Variants of a minibinder against an SRPBCC domain-containing protein

The target is an SRPBCC domain-containing protein from Rhodocyclales, and its sequence here may cover just one domain: MDDTVDTGVLQMELRRVFAHPRERVFDAWTREEALMAWMGPSESIVAGPVSMDFREGGNYRICFVEAGEPDKWVQGTYLTIRRPERLMFTWSWSAPVPDAGTETTVIVDFSEVPEGTLVHLRHLRFATQAVCDMHAAGWAGTFDKLARRLDDGRC

The starting design, a 90-residue minibinder, is the first baseline: GRLVKVTITFKIRPEIKKDGTPAILAASTVEKGGTELTKKFNFPNPDLESEDVFKYILKSGGYSEEIIQEAIKMVSDFKNAKFEIEEPEN

Here is the predicted structure of the unmutated complex.
């Protein structure tokens, strides 16, 4: 643990404009088949299976699959669903992922802008800077994939 | 692969927390390929120099000592720095 930084403030934020209507961008987060199309940090790491009970208090679970690697599972609970402007949920990895058991929080805000939809993602409560940095890179790649899938009409 | 320009912005400020404890708050923002990534830091030692906070944050982002030293040469005010570097596209 690096004691130079107060871990209670560890978070990352990602802002990106998607050239699509807000309802379309929001709804890419709300269906199992949509998440399977875009969730994952690269084209070689894909989501599947995905199970979700998409309601406040509902649970979700996502498997990330990469050829030649063990499957990695994340799960959480939807805390706020305010279509089409906000999604808030918990995010915790399962063993044997190194940061398994740490419960983090994701807040996604969707705003209309002239060019489409501004998505502002905040991911909070990381235990270490290294884990925060890994998620920052992962979310950046995931948003690249989301942009491609929206552009291609595949989610 | 290909190299792309990345813009990095820093803000480093002293802060008094709600409990009265002094600290240093910092944020780095990296703009690459239409995406803006911000990370926030709270340093409990209020006596850290802004250059040391700047170096810590770049090191935590995985930048080599060579790039960090080059970035220091580009910046006149570590508290409100803005500069460009090149990174691989992917």
């Amino acid at each position: 643990m690096d004691d130079t930084v107060d871990t209670g403030v560890l978070q990352m934020e990602l802002r990106r404009v998607f050239a699509h209507p807000r309802e379309r961008v929001f709804d890419a987060w709300t269906r199992e088949e949509a998440l399977m199309a875009w969730m994952g940090p690269s084209e070689s790491i894909v989501a599947g299976p995905v199970s979700m009970d998409f309601r406040e208090g509902g649970n979700y679970r996502i498997c990330f699959v990469e050829a030649g690697e063990p499957d990695k599972w994340v799960q959480g609970t939807y805390l706020t669903i305010r279509r089409p402007e906000r999604l808030m949920f918990t995010w915790s990895w399962s063993a044997p992922v190194p940061d398994a058991g740490t419960e983090t929080t994701v807040i996604v805000d969707f705003s209309e802008v002239p060019e489409g939809t501004l998505v502002h993602l905040r991911h909070l409560r990381f235990a270490t800077q290294a884990v925060c940095d890994m998620h920052a890179a992962g979310w950046a790649g995931t948003f690249d994939k989301l942009a491609r899938r929206l552009d291609d009409g595949r989610c | 692969g290909r190299l792309v320009k990345v813009t990095i912005t820093f803000k480093i400020r002293p802060e008094i927390k709600k409990d009265g404890t002094p600290a240093i708050l910092a944020a780095s923002t990296v703009e690459k390929g239409g995406t803006e990534l911000t990370k926030k830091f709270n340093f409990p030692n209020p006596d850290l120099e802004s250059e040391d906070v700047f170096k810590y944050i770049l090191k935590s982002g995985g930048y080599s000592e060579e790039i960090i030293q080059e970035a220091i040469k580009m910046v006149s005010d570590f508290k409100n720095a803005k500069f460009e570097i090149e990174e691989p596209e992917n």

All structures and effects on binding described here come from structure prediction, not from laboratory tests.

The first variant pairs T38A with F43Y and is predicted to impair binding. Both positions lie on the binder's third strand, where T38 makes a backbone hydrogen bond with target E13 and F43 rests against target T4 and V5. The variant cannot be placed reliably on the target, so there are no new contacts to read. Alanine favors strands less than threonine does, and tyrosine adds a polar hydroxyl, so either mutation could be responsible.

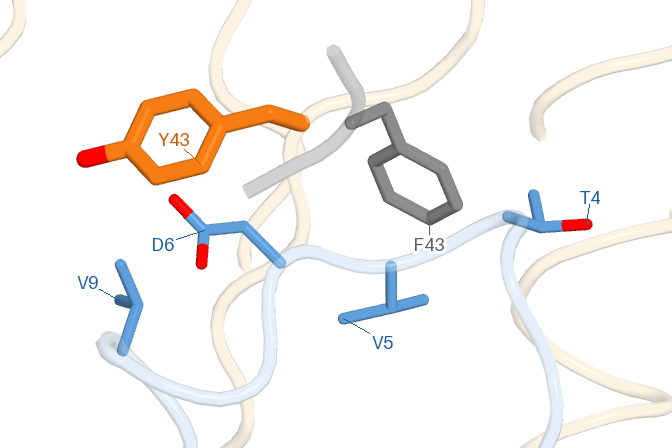
F43Y near target T4, V5, D6 and V9, with the variant laid onto the baseline pose, the old side chain gray, the new one orange and target residues blue. These views use one predicted model apiece and draw its polar contacts as dashes; the text follows the consensus of the predictions, so the two can differ.

With K40T in place, the binder is predicted to engage the target better than the baseline does. On the third strand, K40 lay against target Q11 and formed a salt bridge with target E13. T40 still touches Q11 and now hydrogen-bonds to its backbone through both main chain and side chain. Closer strand pairing seems to outweigh the loss of the salt bridge and of a hydrogen bond from binder T35 to target R16. K40T is carried forward.

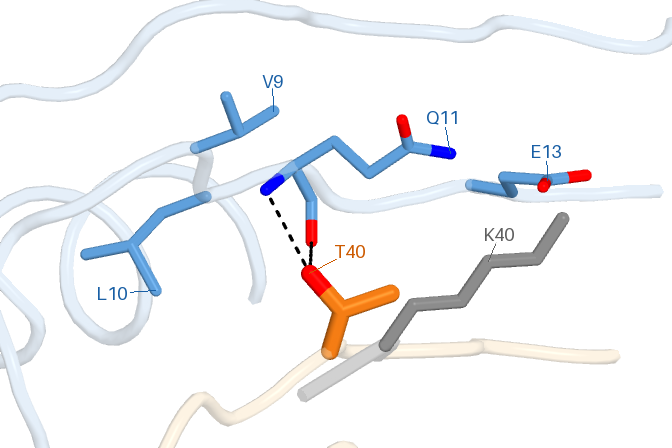
K40T beside target V9, L10, Q11 and E13.

If T40L is made next, the baseline is expected to remain the better binder. Leucine keeps the contact with target Q11 but loses the hydrogen bonds to its backbone. It has neither threonine's hydroxyl nor its strand-favoring branch at the beta carbon, and either could matter. T40 stays.

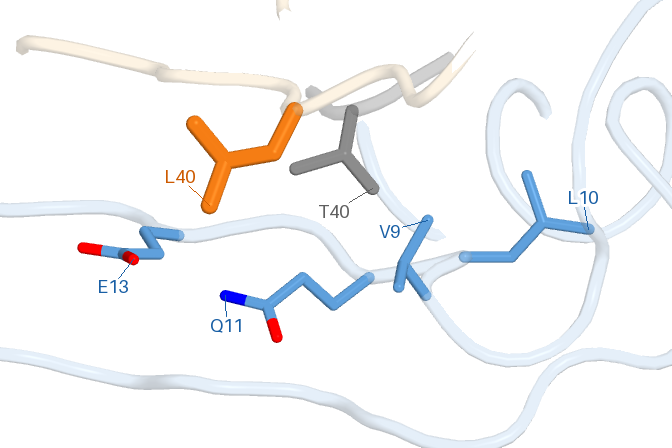
T40L beside target V9, L10, Q11 and E13.

The prediction for F43D is that it weakens binding greatly. Binder F43 sits against target V5 in the baseline, whereas the aspartate variant has no dependable placement. A small, charged side chain is probably a poor substitute for an aromatic ring against a nonpolar valine, and the mutation is dropped.

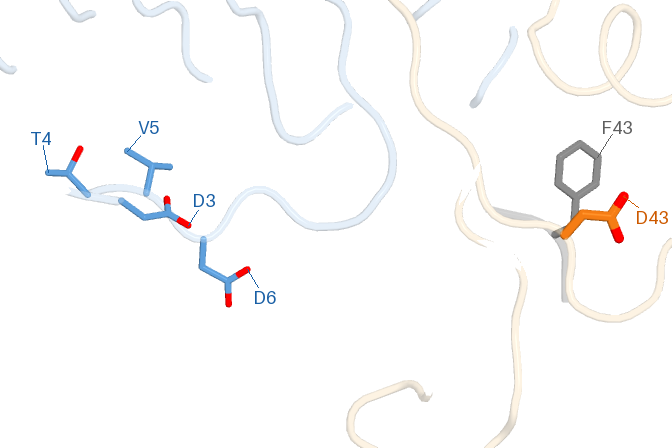
F43D with target D3, T4, V5 and D6.

Carrying P44Q, the binder forms a weaker predicted interaction than the baseline. P44, in the loop after the third strand, leans on target V5. Glutamine exchanges that contact for a backbone hydrogen bond with target T4, while binder T40 loses its packing against target Q11. The new bond apparently does not repay the lost packing, and proline's rigidity may also help. P44 is retained.

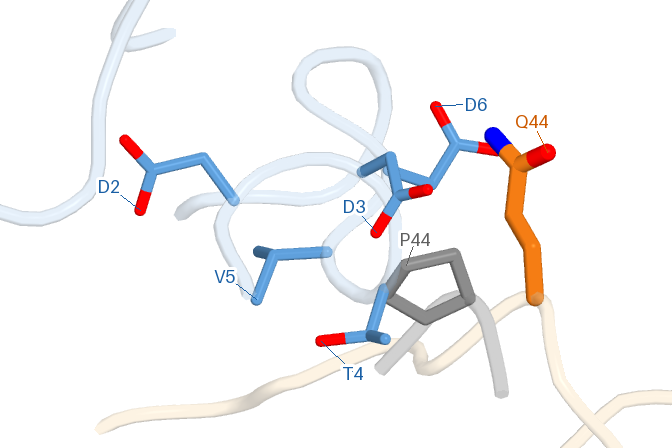
P44Q alongside target residues D2 through D6.

If you make E36W and T38K together, predicted binding goes down sharply. In the baseline's third strand, E36 pairs with the backbone of target R15 and forms a salt bridge with its side chain, while T38 pairs with and rests against target E13. The variant yields no trustworthy complex. Lysine might look like a good partner for that glutamate, but with both positions changed, this result cannot separate their effects. Neither mutation is kept.

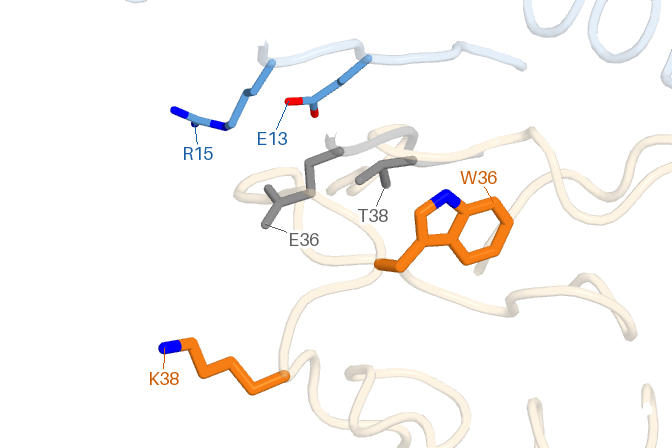
E36W and T38K laid onto the baseline pose, with target E13 and R15.

The next mutation, G34W, is predicted to impair binding severely. G34 sits in the loop leading into the third strand and only grazes target R15, R16 and V17. With tryptophan there, the binder's position becomes uncertain. Such faint contacts do not explain the loss, though the loop may need glycine's small size or its unusual backbone angles. Glycine stays.

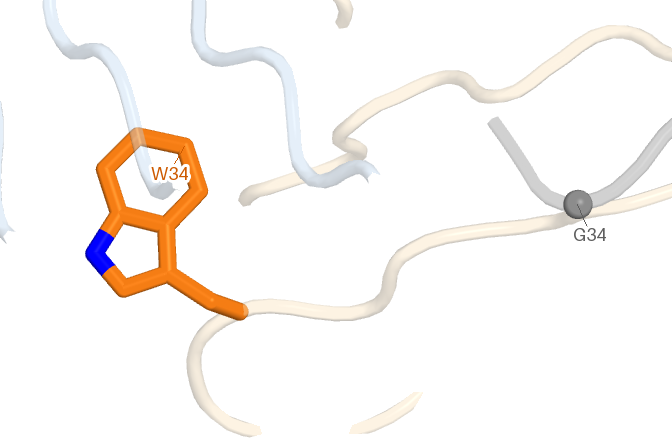
G34W laid onto the baseline pose, with no target residue close enough to be drawn.

With T40N and F41Y in place, the target is engaged less well in the prediction than by the baseline. Binder N40 only brushes target Q11 and E13, without threonine's hydrogen bonds to the Q11 backbone. Next along the strand, Y41 lies against target Q129 just as F41 did. The lost bonds make T40N the likelier cause, although the tyrosine may contribute. Both are set aside.

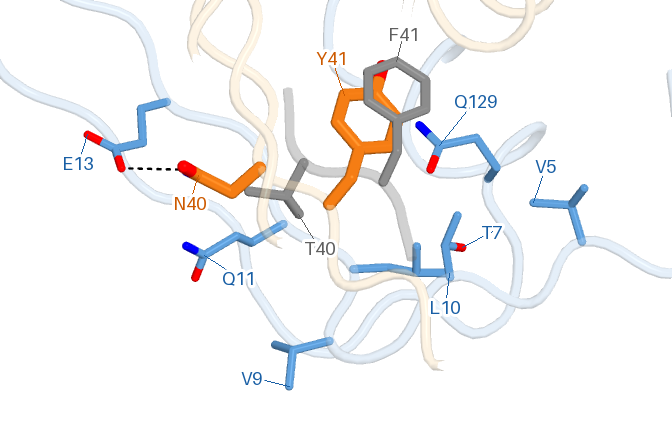
T40N and F41Y among target residues including V9, L10, Q11, E13 and Q129.

If E36M goes ahead, the variant is expected to roughly match the baseline. Methionine preserves the backbone hydrogen bond with target R15 but cannot form the salt bridge, and the binder shifts on the target. This suggests that backbone pairing matters more here than charge. With no clear gain, the baseline keeps E36.

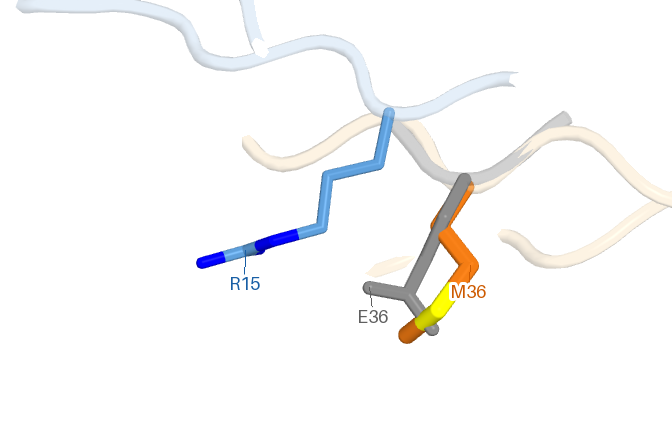
E36M next to target R15.

The expectation for F41L is that it weakens binding. Binder F41 contacts target Q129, and the leucine variant settles into no reliable arrangement. Leucine is also hydrophobic, so the position may need the broad, flat face of a ring. F41 remains.

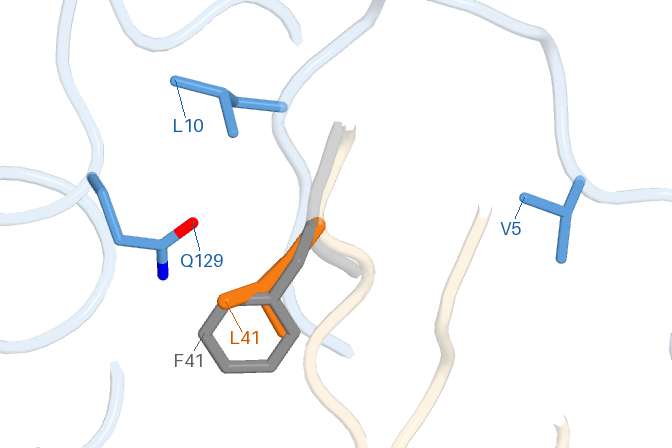
F41L with target V5, L10 and Q129.

Carrying S60V, the binder has a weaker modelled interaction than the baseline. Position 60 is on the binder's first helix, and serine and valine alike make only glancing contact with target D133. The binder does move on the target, but the local contacts offer no clear reason for the decline. The mutation is not kept.

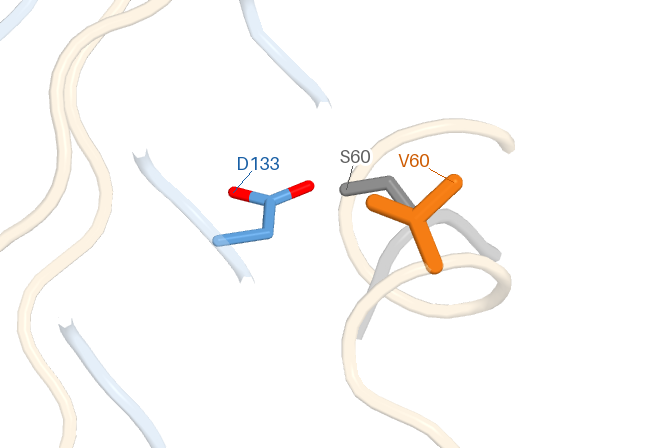
S60V near target D133.

If you make N42L, predicted binding goes up by a large margin. On the third strand, N42 made a backbone hydrogen bond with target D6. Leucine instead nestles against target V9, and binder K18, in a loop, gains contact with target D6. The likely benefit is that a nonpolar side chain now covers a nonpolar valine, which can be worth more than a hydrogen bond that competes with water. N42L joins K40T in the baseline.

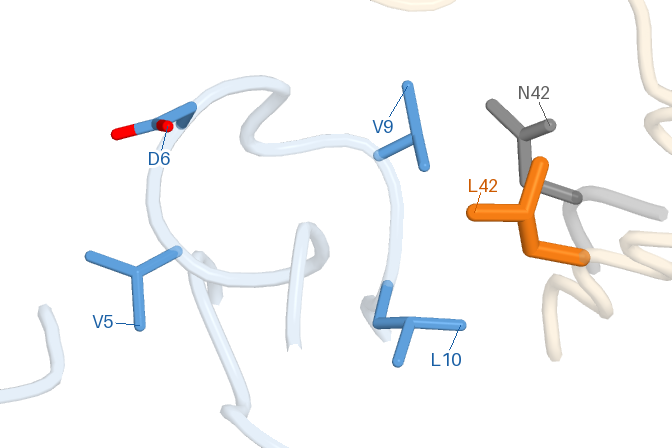
N42L with target V5, D6, V9 and L10.

The combination of L37N and K39Y is computed to impair binding heavily. Both residues are on the third strand, where L37 fits against target L14 and A136, and K39 lies along the target helix at D133 and A136, forming a salt bridge with D133. No credible placement emerges for the variant. One mutation puts a polar amide on a hydrophobic patch and the other removes a complementary charge, so either or both could be at fault. The baseline is unchanged.

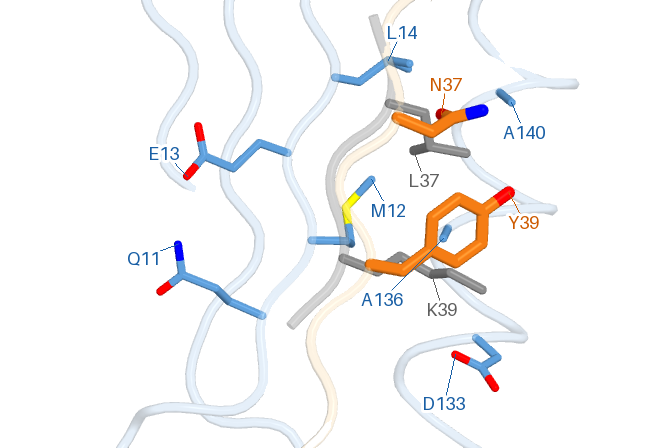
L37N and K39Y laid onto the baseline pose, with target residues including M12, L14, D133 and A136.

With T40V in place, predicted engagement of the target is far worse than with the baseline. Here binder T40 pairs with target Q11, hydrogen-bonds through its side chain to the backbone of target V9 and Q11, and bonds through its own backbone to target Q129. Valine touches V9 and Q11 and keeps the Q11 pairing, but loses the other bonds. The binder also shifts: its L42 gains packing and a backbone bond with target G8, and its F43 meets target V5. Meanwhile binder K18 leaves target D6, binder L25 leaves target V9, and binder E36 loses its salt bridge with target R15.

Valine has nearly threonine's shape, with a methyl in place of the hydroxyl, so the hydroxyl appears to be central. Lysine, leucine and asparagine lack it too, which fits their results at this position. T40 stays.

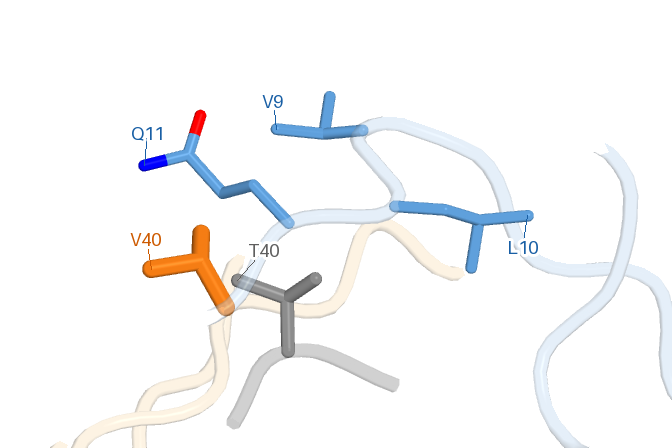
T40V beside target V9, L10 and Q11.

If E15Y and K17N go ahead together, the baseline is predicted to be outperformed. Both lie on the binder's first strand. E15 only skimmed target V9, whereas Y15 rests on target D6 and V9 and hydrogen-bonds to D6. Binder K17, salt-bridged to target D6 in the starting design, has no consistent contact by this stage, and N17 only grazes target V5 and D6. The tyrosine plausibly helps by offering a ring to the valine and a hydrogen-bond donor to the aspartate, but neither mutation is tested alone. Both enter the baseline.

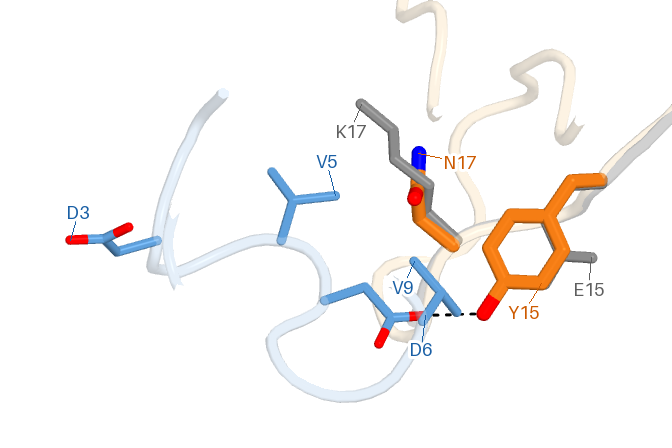
E15Y and K17N with target D3, V5, D6 and V9.

The prediction for R2K with L37P is that binding weakens greatly. Binder R2 is a loop residue with no lasting target contact, while L37 covers target L14 and A136. The variant's position on the target is unresolved. Proline lacks a backbone amide hydrogen and tends to disrupt strands, making it a likelier cause than the conservative R2K, though the two are not separated. Neither is carried forward.

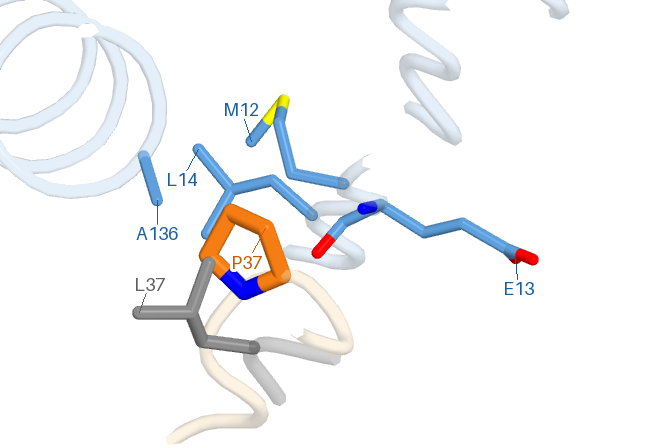
L37P laid onto the baseline pose, with target M12, E13, L14 and A136.

Carrying E36W without a partner mutation, the binder forms a predicted interaction that about matches the baseline's. Tryptophan keeps the backbone bond with target R15 and lies against that residue in place of the salt bridge, while binder T40 gains packing with target Q11. As with methionine, the charge seems dispensable. This points toward T38K as the trouble in the earlier pair, although the baseline has changed since then. E36 is retained.

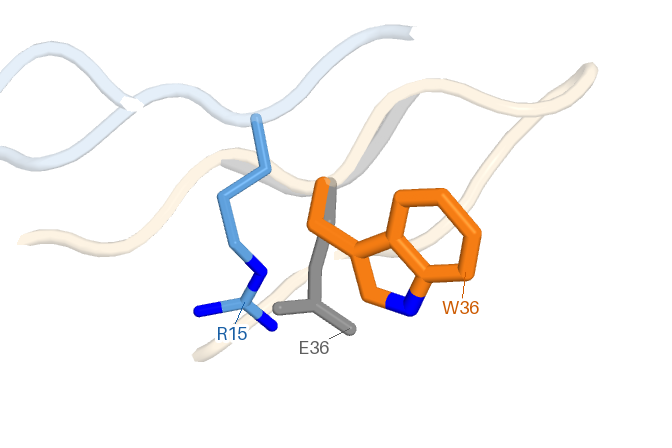
E36W next to target R15.

If you make D19H, predicted binding stays about where it is. Binder D19, in a loop, has no regular partner on the target, and histidine only just reaches target T4. Packing around target D6 is reshuffled, with binder N17 gaining it and binder Y15 and K18 losing it. The exchange brings no clear advantage, so D19 stays.

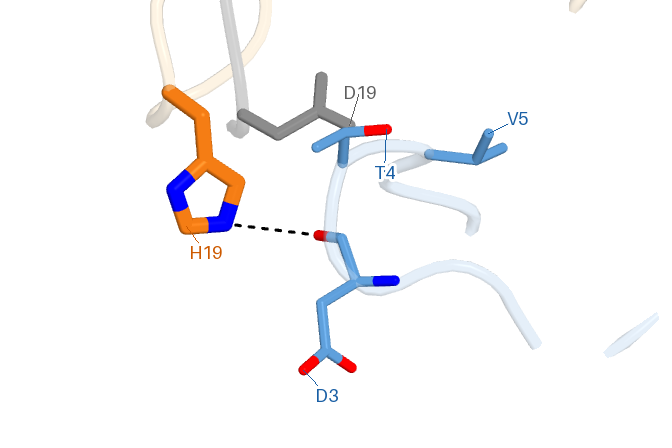
D19H near target D3, T4 and V5.

The best design overall carries E15Y, K17N, K40T and N42L. It is predicted to bind far better than the starting design, and its interface is modelled with confidence.

Its sequence is: GRLVKVTITFKIRPYINKDGTPAILAASTVEKGGTELTKTFLFPNPDLESEDVFKYILKSGGYSEEIIQEAIKMVSDFKNAKFEIEEPEN

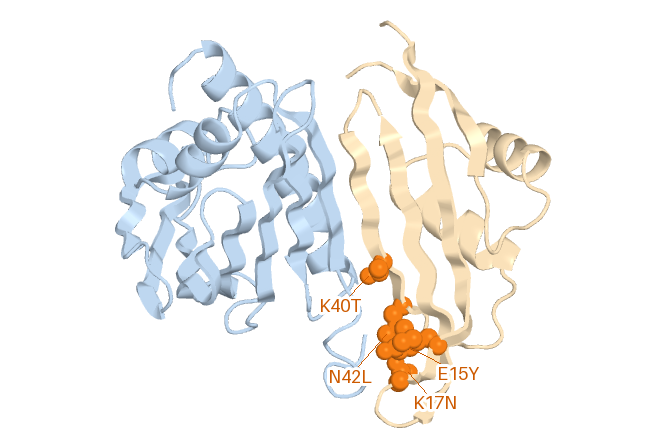
The whole final complex, with the target pale blue, the binder pale orange and the side chains that differ from the start shown as orange spheres.

Against this target, the predictions favor a binder strand that pairs backbone to backbone with a target strand, with binder positions 36, 38 and 40 facing target R15, E13 and Q11. Position 40 does best with threonine, apparently because its hydroxyl also reaches the target backbone. Threonine is the safer choice at 38, although it is only ever replaced alongside another mutation. Position 36 is permissive, accepting glutamate, methionine or tryptophan.

Around that pairing, the predictions favor nonpolar contact: leucine at binder position 42 against target V9, phenylalanine at 41 against target Q129, and phenylalanine at 43 and proline at 44 near target V5. Paired mutations give less direct support for leucine at 37 over target L14 and A136, lysine at 39 opposite target D133, and tyrosine at 15, introduced with asparagine at 17, beside target D6 and V9. The changes to avoid are removing the hydroxyl at 40, putting aspartate at 43, replacing the ring at 41 with leucine, and substituting tryptophan for G34 or valine for S60. A polar or strand-breaking residue at 37 is probably best avoided too.